The target is the toxin CcdB from Pseudomonadota.

Target sequence: MLRRSGAERRCARKHVYPNPSKTSKAHYPYLVNIQSPLLTDLATRLVIPLGKRSAFGGQAMQGVTPEIAFDGEELLLLTPQISSVSEKHLKNPAGSLAHLRDQIVGALDLAITGI

Starting nanobody, numbered sequentially along the chain: QVQLQESGGGLVQAGGSLRLSCAASEHTDSIVAVGWFRQAPGKEREFVAAIQFFGDRTYYADSVKGRFTISRDNAKRTQYLQMSSLKPEDTAVYYCAASELGLGPTSEEEYDYWGQGTQVTVSS

Modelled complex:
């Protein structure tokens, strides 16, 4: 319905949310919503955790788990831990990684296809 | 509101098998993980098994690995816990649970909906 007027604004996606999980937030302080804007009517969102370097630095794989700077902290995009969460738990975004879209997509491509 | 209903509990001899079932009362597109917990008399409730819907990733407590299997039948909105090689220490009330947040599937506080529980008694 809003195809033409909404296309340019889709580039601002990749919102970062505080991790709502009380048990996992100690190691994964944030989640990145990577859901396509074409799927916003779904009740769930695809997310990738941003993990603390102190917890996951020894498991980093070049290209697959790139280092991401967010809110003054160096974190890892833990692409192999991609998950699904209910959209109702993703409130009040803390920021955006839209400027790193190509890097995020590249990490997903590498994790899925190996190329 | 999702309501969960367990079935399949009962009395069984050590070494035997049981299959627990958990049916959801209605569809909800927001459930992303389901699991089983158990509580023995005088003990705190503990994690048993879980399955995350994305990727069908499964998790098991060390005490049940190799003996219990969690699964889903999407068409029936039902999850199952197949229990084999049962031991007296498996005696407990078993609860099914469902989560809208799949990142901590082994922690009971991550689960939004709970069944009433079903008793499993393993005699020696």
């Amino acid at each position: 319905m809003l195809r033409r007027s909404g296309a340019e604004r889709r580039c601002a996606r990749k919102h970062v949310y505080p991790n709502p999980s009380k048990t996992s937030k100690a190691h994964y302080p944030y989640l990145v919503n990577i859901q396509s804007p074409l799927l916003t009517d779904l009740a769930t969102r695809l997310v990738i955790p941003l993990g603390k370097r102190s917890a996951f630095g020894g498991q980093a794989m070049q290209g697959v788990t790139p280092e991401i700077a967010f809110d003054g902290e160096e974190l890892l995009l833990l692409t192999p831990q991609i998950s699904s969460v209910s959209e109702k738990h993703l409130k009040n975004p803390a920021g955006s990684l839209a400027h790193l879209r190509d890097q995020i997509v590249g990490a997903l491509d590498l994790a899925i296809t190996g190329i | 509101q999702v309501q969960l209903q367990e079935s399949g509990g009962g009395l069984v001899q050590a070494g035997g098998s049981l299959r627990l079932s958990c049916a959801a009362s209605e569809h909800t597109d927001s459930i992303v993980a389901v699991g089983w917990f158990r509580q023995a008399p005088g003990k705190e409730r503990e994690f048993v098994a879980a399955i995350q819907f994305f990727g069908d990733r499964t998790y098991y407590a060390d005490s049940v690995k190799g003996r219990f299997t969690i699964s889903r039948d999407n068409a029936k909105r039902t999850q199952y816990l197949q229990m084999s090689s049962l031991k007296p220490e498996d005696t407990a009330v078993y609860y099914c649970a469902a989560s809208e947040l799949g990142l901590g599937p082994t922690s009971e506080e991550e689960y939004d909906y709970w069944g009433q529980g079903t008793q499993v008694t393993v005699s020696s």

All structures and binding outcomes here are computed predictions, not assay results.

Does Phe54Ile, in the binder's CDR2, bring about stronger binding than the starting design?

Prediction: No, binding is about the same. Phe54 packs against target Leu46 and Ile82. Isoleucine keeps both and adds target Ser83, while binder Glu100 loses its packing on target Lys88. An aromatic ring seems unnecessary here. The starting design remains the parent, the best design so far and the base for new mutations.

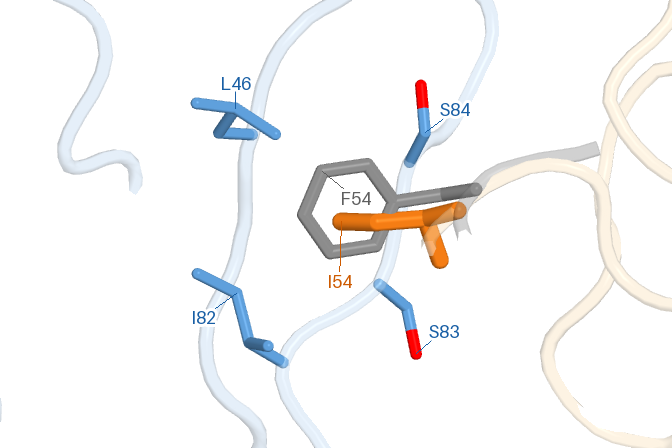
Phe54Ile beside target Leu46, Ile82, Ser83 and Ser84, with the old side chain gray, the new one orange and target residues blue. In every panel, a dashed line is a polar contact in that particular model; the discussion ignores those that don't recur across predictions.

Does the variant with Glu100Leu and Ser107Ala, both in CDR3, enhance binding?

Prediction: No, it greatly reduces binding, and no reliable pose emerges. In the parent, Glu100 forms a salt bridge with target Lys88 and a backbone hydrogen bond with target Ser86, while Ser107 rests on target Thr23. Leucine cannot form the salt bridge, a plausible cost, though the two mutations cannot be judged separately. Neither is kept.

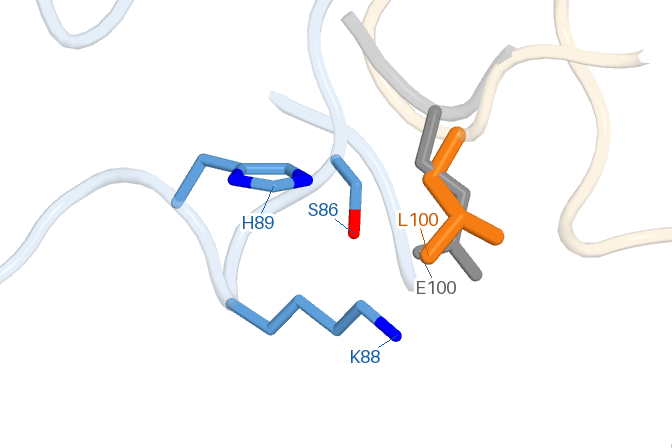
Glu100Leu laid onto the parent's pose, near target Ser86, Lys88 and His89.

What would you expect from applying Phe54Tyr and Gly102Leu to the binder?

Prediction: Expect weaker binding, with an uncertain pose. Tyrosine adds a hydroxyl to the ring that lies against target Leu46 and Ile82. Gly102 has no steady target contact, but leucine could crowd or restrict CDR3. Either could be responsible, and the parent stays.

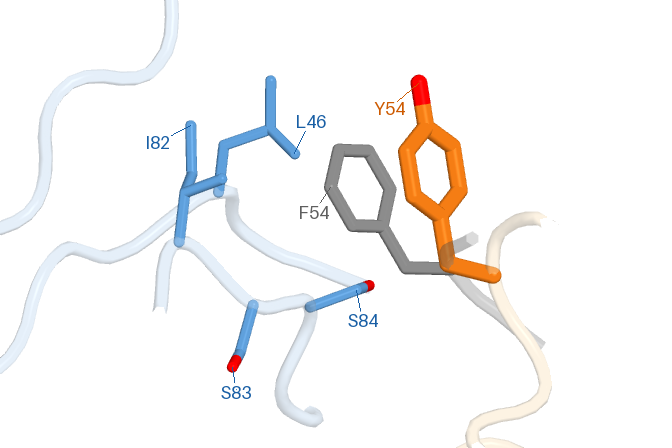
Phe54Tyr with target Leu46, Ile82, Ser83 and Ser84.

Do Glu100Pro and Glu110Asp bring about stronger binding than the parent's?

Prediction: No, binding weakens, and the binder cannot be placed with confidence. Proline lacks both the charge that pairs with target Lys88 and a backbone NH, so it may also disturb the hydrogen bond with target Ser86. Binder Glu110, in CDR3, hydrogen-bonds to target Ser21, Thr23 and the Lys22 backbone, which the shorter aspartate may struggle to reach. Both mutations are dropped.

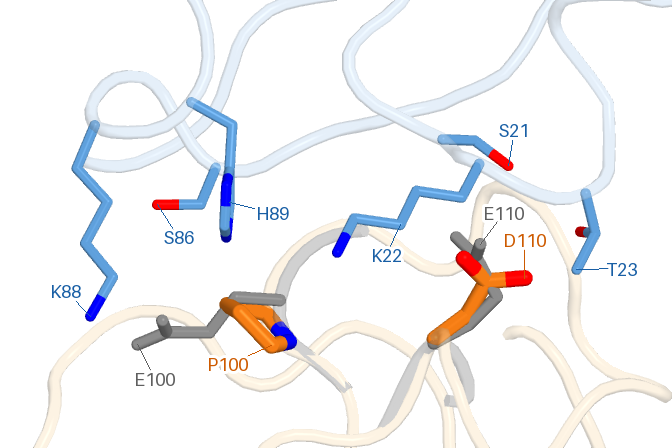
Glu100Pro and Glu110Asp laid onto the parent's pose, with target Ser21, Lys22, Thr23, Ser86, Lys88 and His89.

Does the variant with Asp29Arg and Glu110Ile enhance binding?

Prediction: No, it reduces binding and leaves the pose in doubt. Asp29, in CDR1, only grazes target Ala43 and Thr44. Isoleucine at 110 cannot make glutamate's side-chain hydrogen bonds to the target's Ser21–Thr23 loop. That seems the likelier problem, although the charge reversal at 29 may contribute. The parent is unchanged.

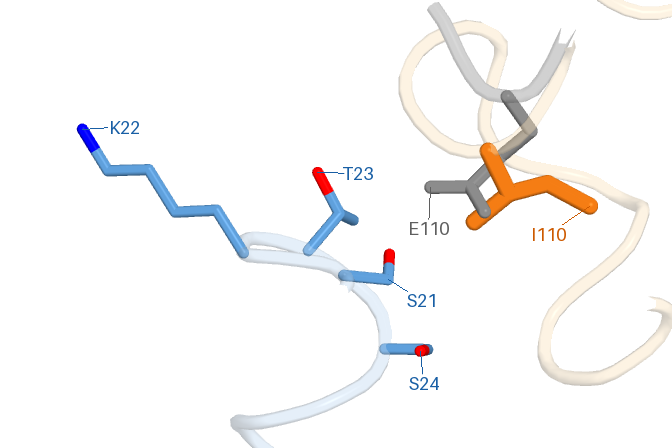
Glu110Ile beside target Ser21, Lys22, Thr23 and Ser24.

What would you expect from Val32Leu together with Glu110Ser?

Prediction: Expect much weaker binding and no dependable pose. Val32, in CDR1, sits against target Thr44, Ser84 and Val85, where leucine may be too bulky. Serine at 110 is polar, but is uncharged and probably too short to replace glutamate. Neither is carried forward.

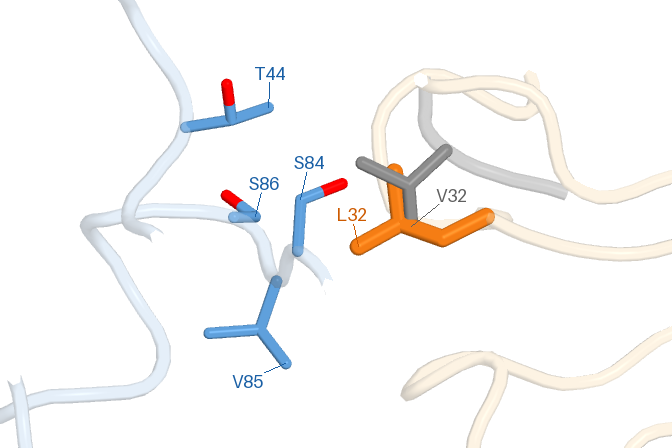
Val32Leu with target Thr44, Ser84, Val85 and Ser86.

Do Phe54Leu and Leu101Ile bring about stronger binding?

Prediction: Yes, stronger binding results. Leu54 keeps target Leu46 and exchanges Ile82 for Ser83 and Ser84. In CDR3, Ile101 keeps target Pro20 and Ser21 and trades Val85 for His89. Binder Glu100 also gains a hydrogen bond to target His89, and binder Leu103 now touches target Ser21. Reshaping these nonpolar side chains may seat the loops better, though neither can be credited alone. This design becomes the parent.

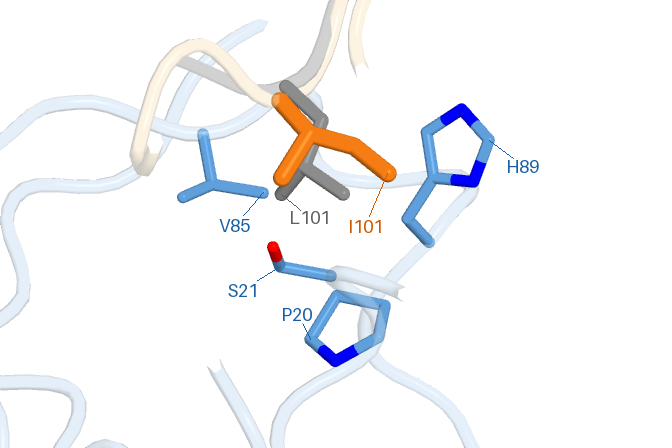
Leu101Ile among target Pro20, Ser21, Val85 and His89.

Does the variant with Gly104Tyr and Glu110Asn enhance binding?

Prediction: No, it sharply reduces binding, and the pose is unresolved. Gly104, in CDR3, just brushes target Thr23, and there may be no room for a ring. Asparagine is shorter than Glu110 and neutral, so it may not sustain the hydrogen bonds to target Ser21 and Thr23. The parent stands.

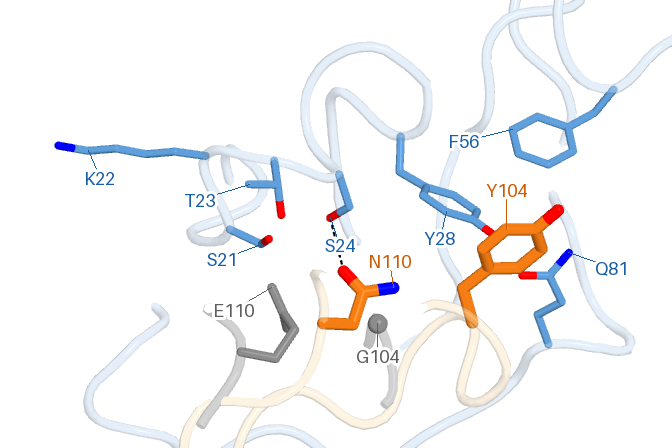
Gly104Tyr and Glu110Asn with target Ser21, Lys22, Thr23, Ser24, Tyr28, Phe56 and Gln81.

What would you expect from Leu103Arg alone?

Prediction: Expect far weaker binding, without a trustworthy pose. Leu103, in CDR3, packs against target Ser21, Leu31 and Val85. Arginine brings a long, charged side chain to this largely nonpolar patch, which probably can neither fit it nor satisfy its charge. Leucine stays.

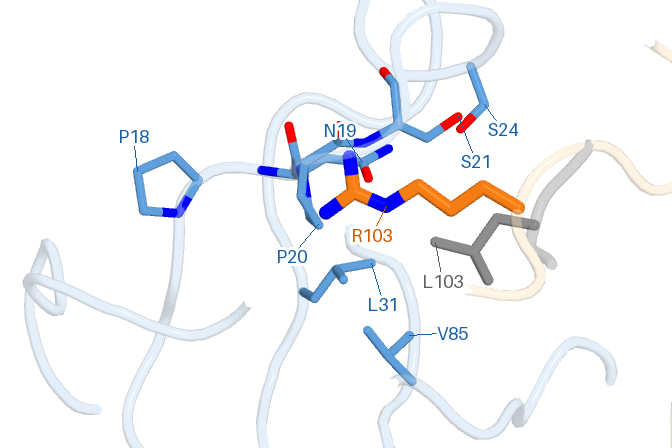
Leu103Arg laid onto the parent's pose, near target Pro20, Ser21, Leu31 and Val85.

Does Leu54Gln bring about stronger binding than the parent's?

Prediction: Yes, binding strengthens. Glutamine still packs against target Leu46 and Ser83, and replaces leucine's packing on target Ser84 with a hydrogen bond. Binder Leu103 loses its contact with target Ser21. The new bond plausibly explains the gain, since this patch offers polar partners beside nonpolar ones. Gln54 enters the parent.

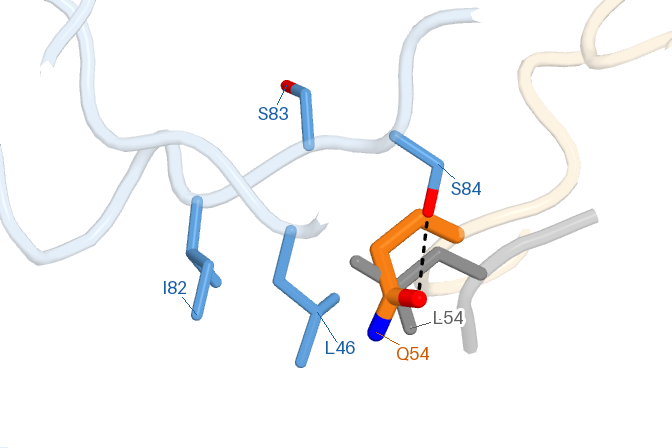
Leu54Gln with target Leu46, Ile82, Ser83 and Ser84.

Does the variant with Leu103Phe and Ser107Asp enhance binding?

Prediction: No, it reduces binding severely, and no convincing pose is found. Phenylalanine is nonpolar like Leu103, but its rigid ring may not fit against target Leu31 and Val85. Aspartate adds a charge where Ser107 meets target Thr23, near binder Glu109 and Glu110. Either could hurt, and both are discarded.

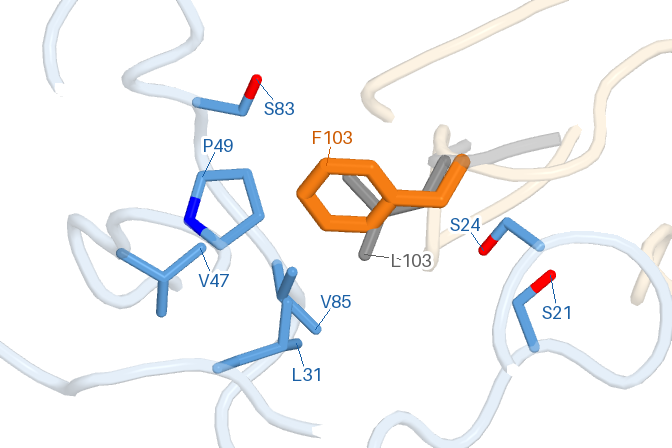
Leu103Phe among target Ser21, Leu31, Pro49, Ser83 and Val85.

What would you expect from combining Val32Ile, Gln54Arg and Ser107Gly?

Prediction: Expect much weaker binding and an unsettled pose. Isoleucine adds bulk against target Thr44, Ser84 and Val85. Arginine puts a longer, charged group where Gln54 hydrogen-bonds to target Ser84, and glycine removes the side chain beside target Thr23. Their effects cannot be separated, and none is kept.

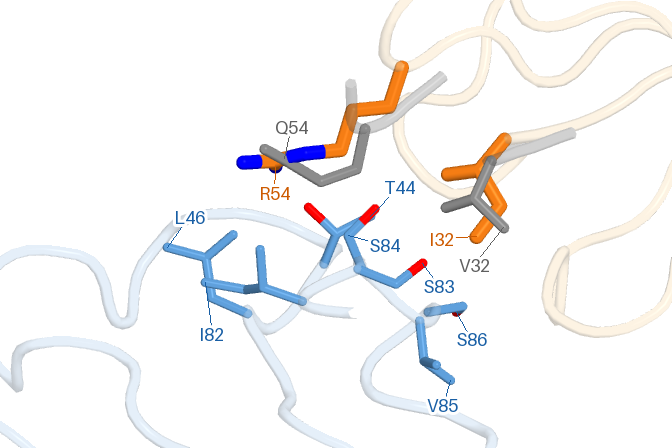
Val32Ile and Gln54Arg with target Thr44, Leu46, Ile82, Ser83, Ser84 and Val85.

Does Glu110Ala bring about stronger binding?

Prediction: No, binding weakens greatly, and the pose becomes unreliable. In this parent, Glu110 hydrogen-bonds to target Ser21, which alanine's methyl group cannot do. This lone mutation shows that the model depends on the glutamate, in keeping with the losses seen whenever it is replaced. The size of the drop suggests it may also help hold CDR3 in shape. Glu110 stays.

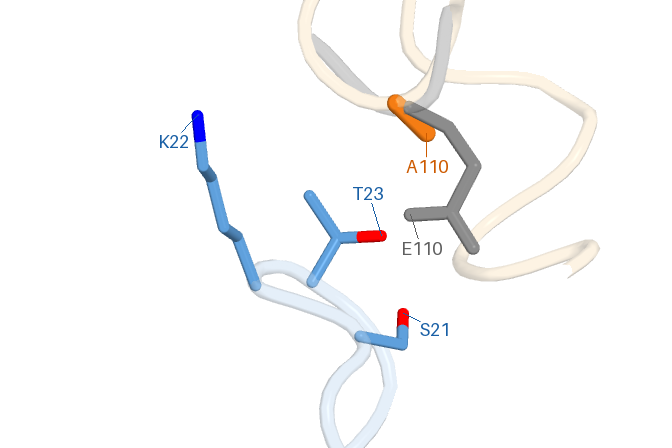
Glu110Ala laid onto the parent's pose, beside target Ser21, Lys22 and Thr23.

Does the variant with Gln54Leu, Glu100Asp and Pro105Val enhance binding?

Prediction: Yes, it enhances binding. Asp100 preserves the salt bridge with target Lys88 and the hydrogen bonds with target Ser86 and His89, and now packs against His89 too. Leu54 gives up the hydrogen bond to target Ser84 but packs against target Leu46, Ile82, Ser83 and Ser84. Position 105, in CDR3, has no steady target contact before or after.

Elsewhere, binder Gly102 gains a backbone hydrogen bond with target Ser84, Leu103 reaches target Ser83, and Glu110 bonds to the target's Thr23 backbone. Binder Val32 and Leu103 both lose target Val85. Because glutamine outperforms leucine at 54 as a single mutation, the gain may come from CDR3 settling differently, but no mutation is isolated here. All three pass into the new parent.

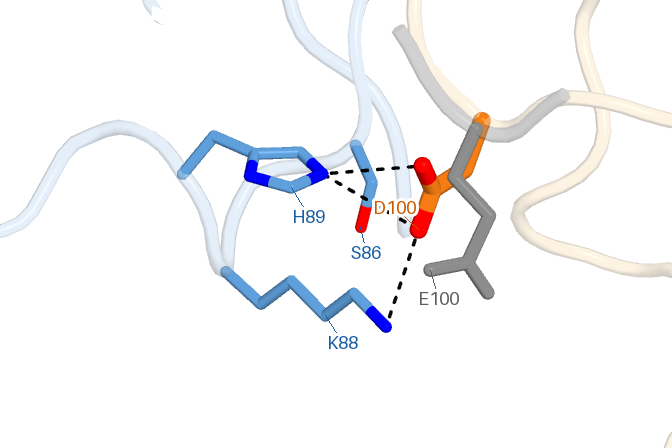
Glu100Asp with target Ser86, Lys88 and His89.

What would you expect from Ile101Ser with Ser107Ala?

Prediction: Expect far weaker binding, with no clear pose. Ile101 packs against target Pro20, Ser21 and His89, and small, polar serine would probably forfeit much of that contact. Alanine removes the hydroxyl next to target Thr23, which may add to the loss. The parent is retained.

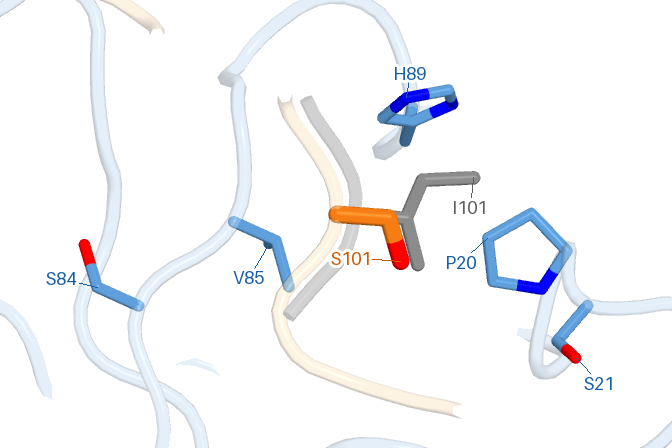
Ile101Ser near target Pro20, Ser21, Val85 and His89.

Do Asp100Ser, Leu103Met and Ser107Leu bring about stronger binding?

Prediction: No, binding weakens substantially, and the binder has no well-defined placement. Serine removes the charge facing target Lys88. Methionine replaces a branched side chain against target Leu31 and Ser83 with a flexible one, and leucine adds bulk at target Thr23. Any of these could contribute, and all are dropped.

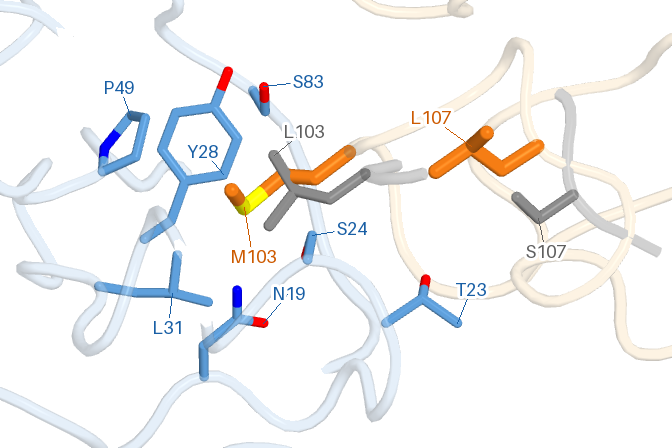
Leu103Met and Ser107Leu with target Thr23, Tyr28, Leu31, Pro49 and Ser83.

Does the variant with Ile101Val, Gly102Arg and Glu109Pro enhance binding?

Prediction: No, it greatly reduces binding, and the pose is uncertain. Valine offers less surface to target Pro20, Ser21 and His89. Arginine adds a large side chain where the Gly102 backbone bonds to target Ser84. Proline constrains CDR3 where Glu109 rests on target Thr23. The cause may be shared, and the parent stays.

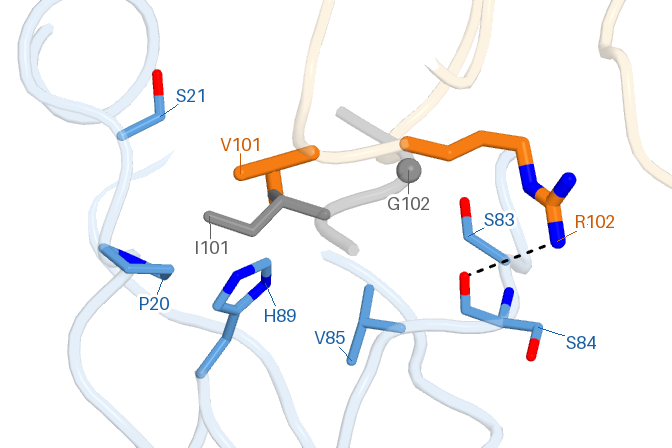
Ile101Val and Gly102Arg with target Pro20, Ser21, Ser83, Ser84, Val85 and His89.

What would you expect from Ser30Gly with Gln52Glu?

Prediction: Expect stronger binding. Position 30, in CDR1, only skims target Ala43, Thr44 and Ser86 as either serine or glycine. In CDR2, Gln52 hardly meets target Ser83, whereas Glu52 hydrogen-bonds to it, as does the backbone of binder Gly102. A carboxylate is a good acceptor for a serine hydroxyl, so these bonds may explain the gain, though glycine's flexibility could also help. Both mutations are kept.

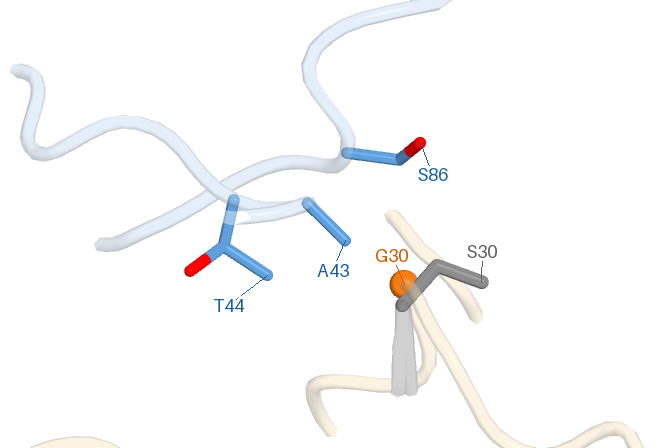
Ser30Gly near target Ala43, Thr44 and Ser86.

This design is the best overall, with a confidently modelled interface and far stronger predicted binding than the start. It carries Ser30Gly, Gln52Glu, Phe54Leu, Glu100Asp, Leu101Ile and Pro105Val.

Final sequence: QVQLQESGGGLVQAGGSLRLSCAASEHTDGIVAVGWFRQAPGKEREFVAAIEFLGDRTYYADSVKGRFTISRDNAKRTQYLQMSSLKPEDTAVYYCAASDIGLGVTSEEEYDYWGQGTQVTVSS

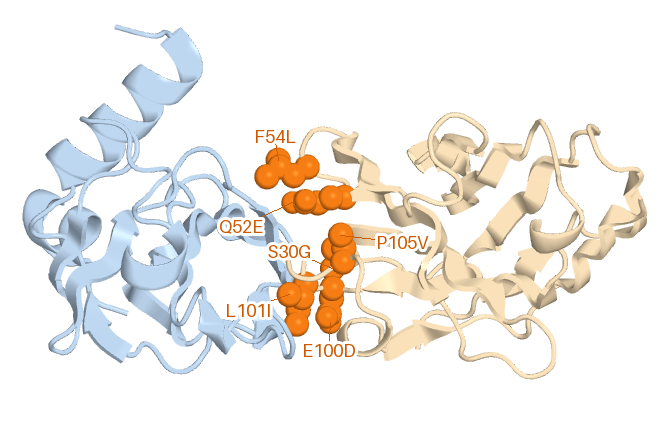
The final complex, with the target pale blue, the binder pale orange and the side chains that differ from the start as orange spheres.

The predictions favor an interface carried mainly by CDR3, with acidic side chains at binder 100, facing target Lys88 and His89, and at binder 110, where only glutamate is supported against the target's Ser21–Thr23 loop. Between them, they favor isoleucine at 101 on target Pro20, Ser21 and His89, glycine at 102 with its backbone bonded to target Ser83 and Ser84, and leucine at 103 on target Leu31 and Pro49. Supporting contacts come from binder Val32 on target Thr44 and Ser84, Glu52 at target Ser83, leucine or glutamine at 54 beside target Leu46, and Arg57 bonded to the target's Ile82 backbone.

The clearest things to avoid, on these predictions, are arginine at binder 103 and loss of Glu110. Removing the charge at 100, enlarging 32, 102 or 104, shrinking 101 and replacing Ser107 also look unfavorable, though each appears only alongside other mutations.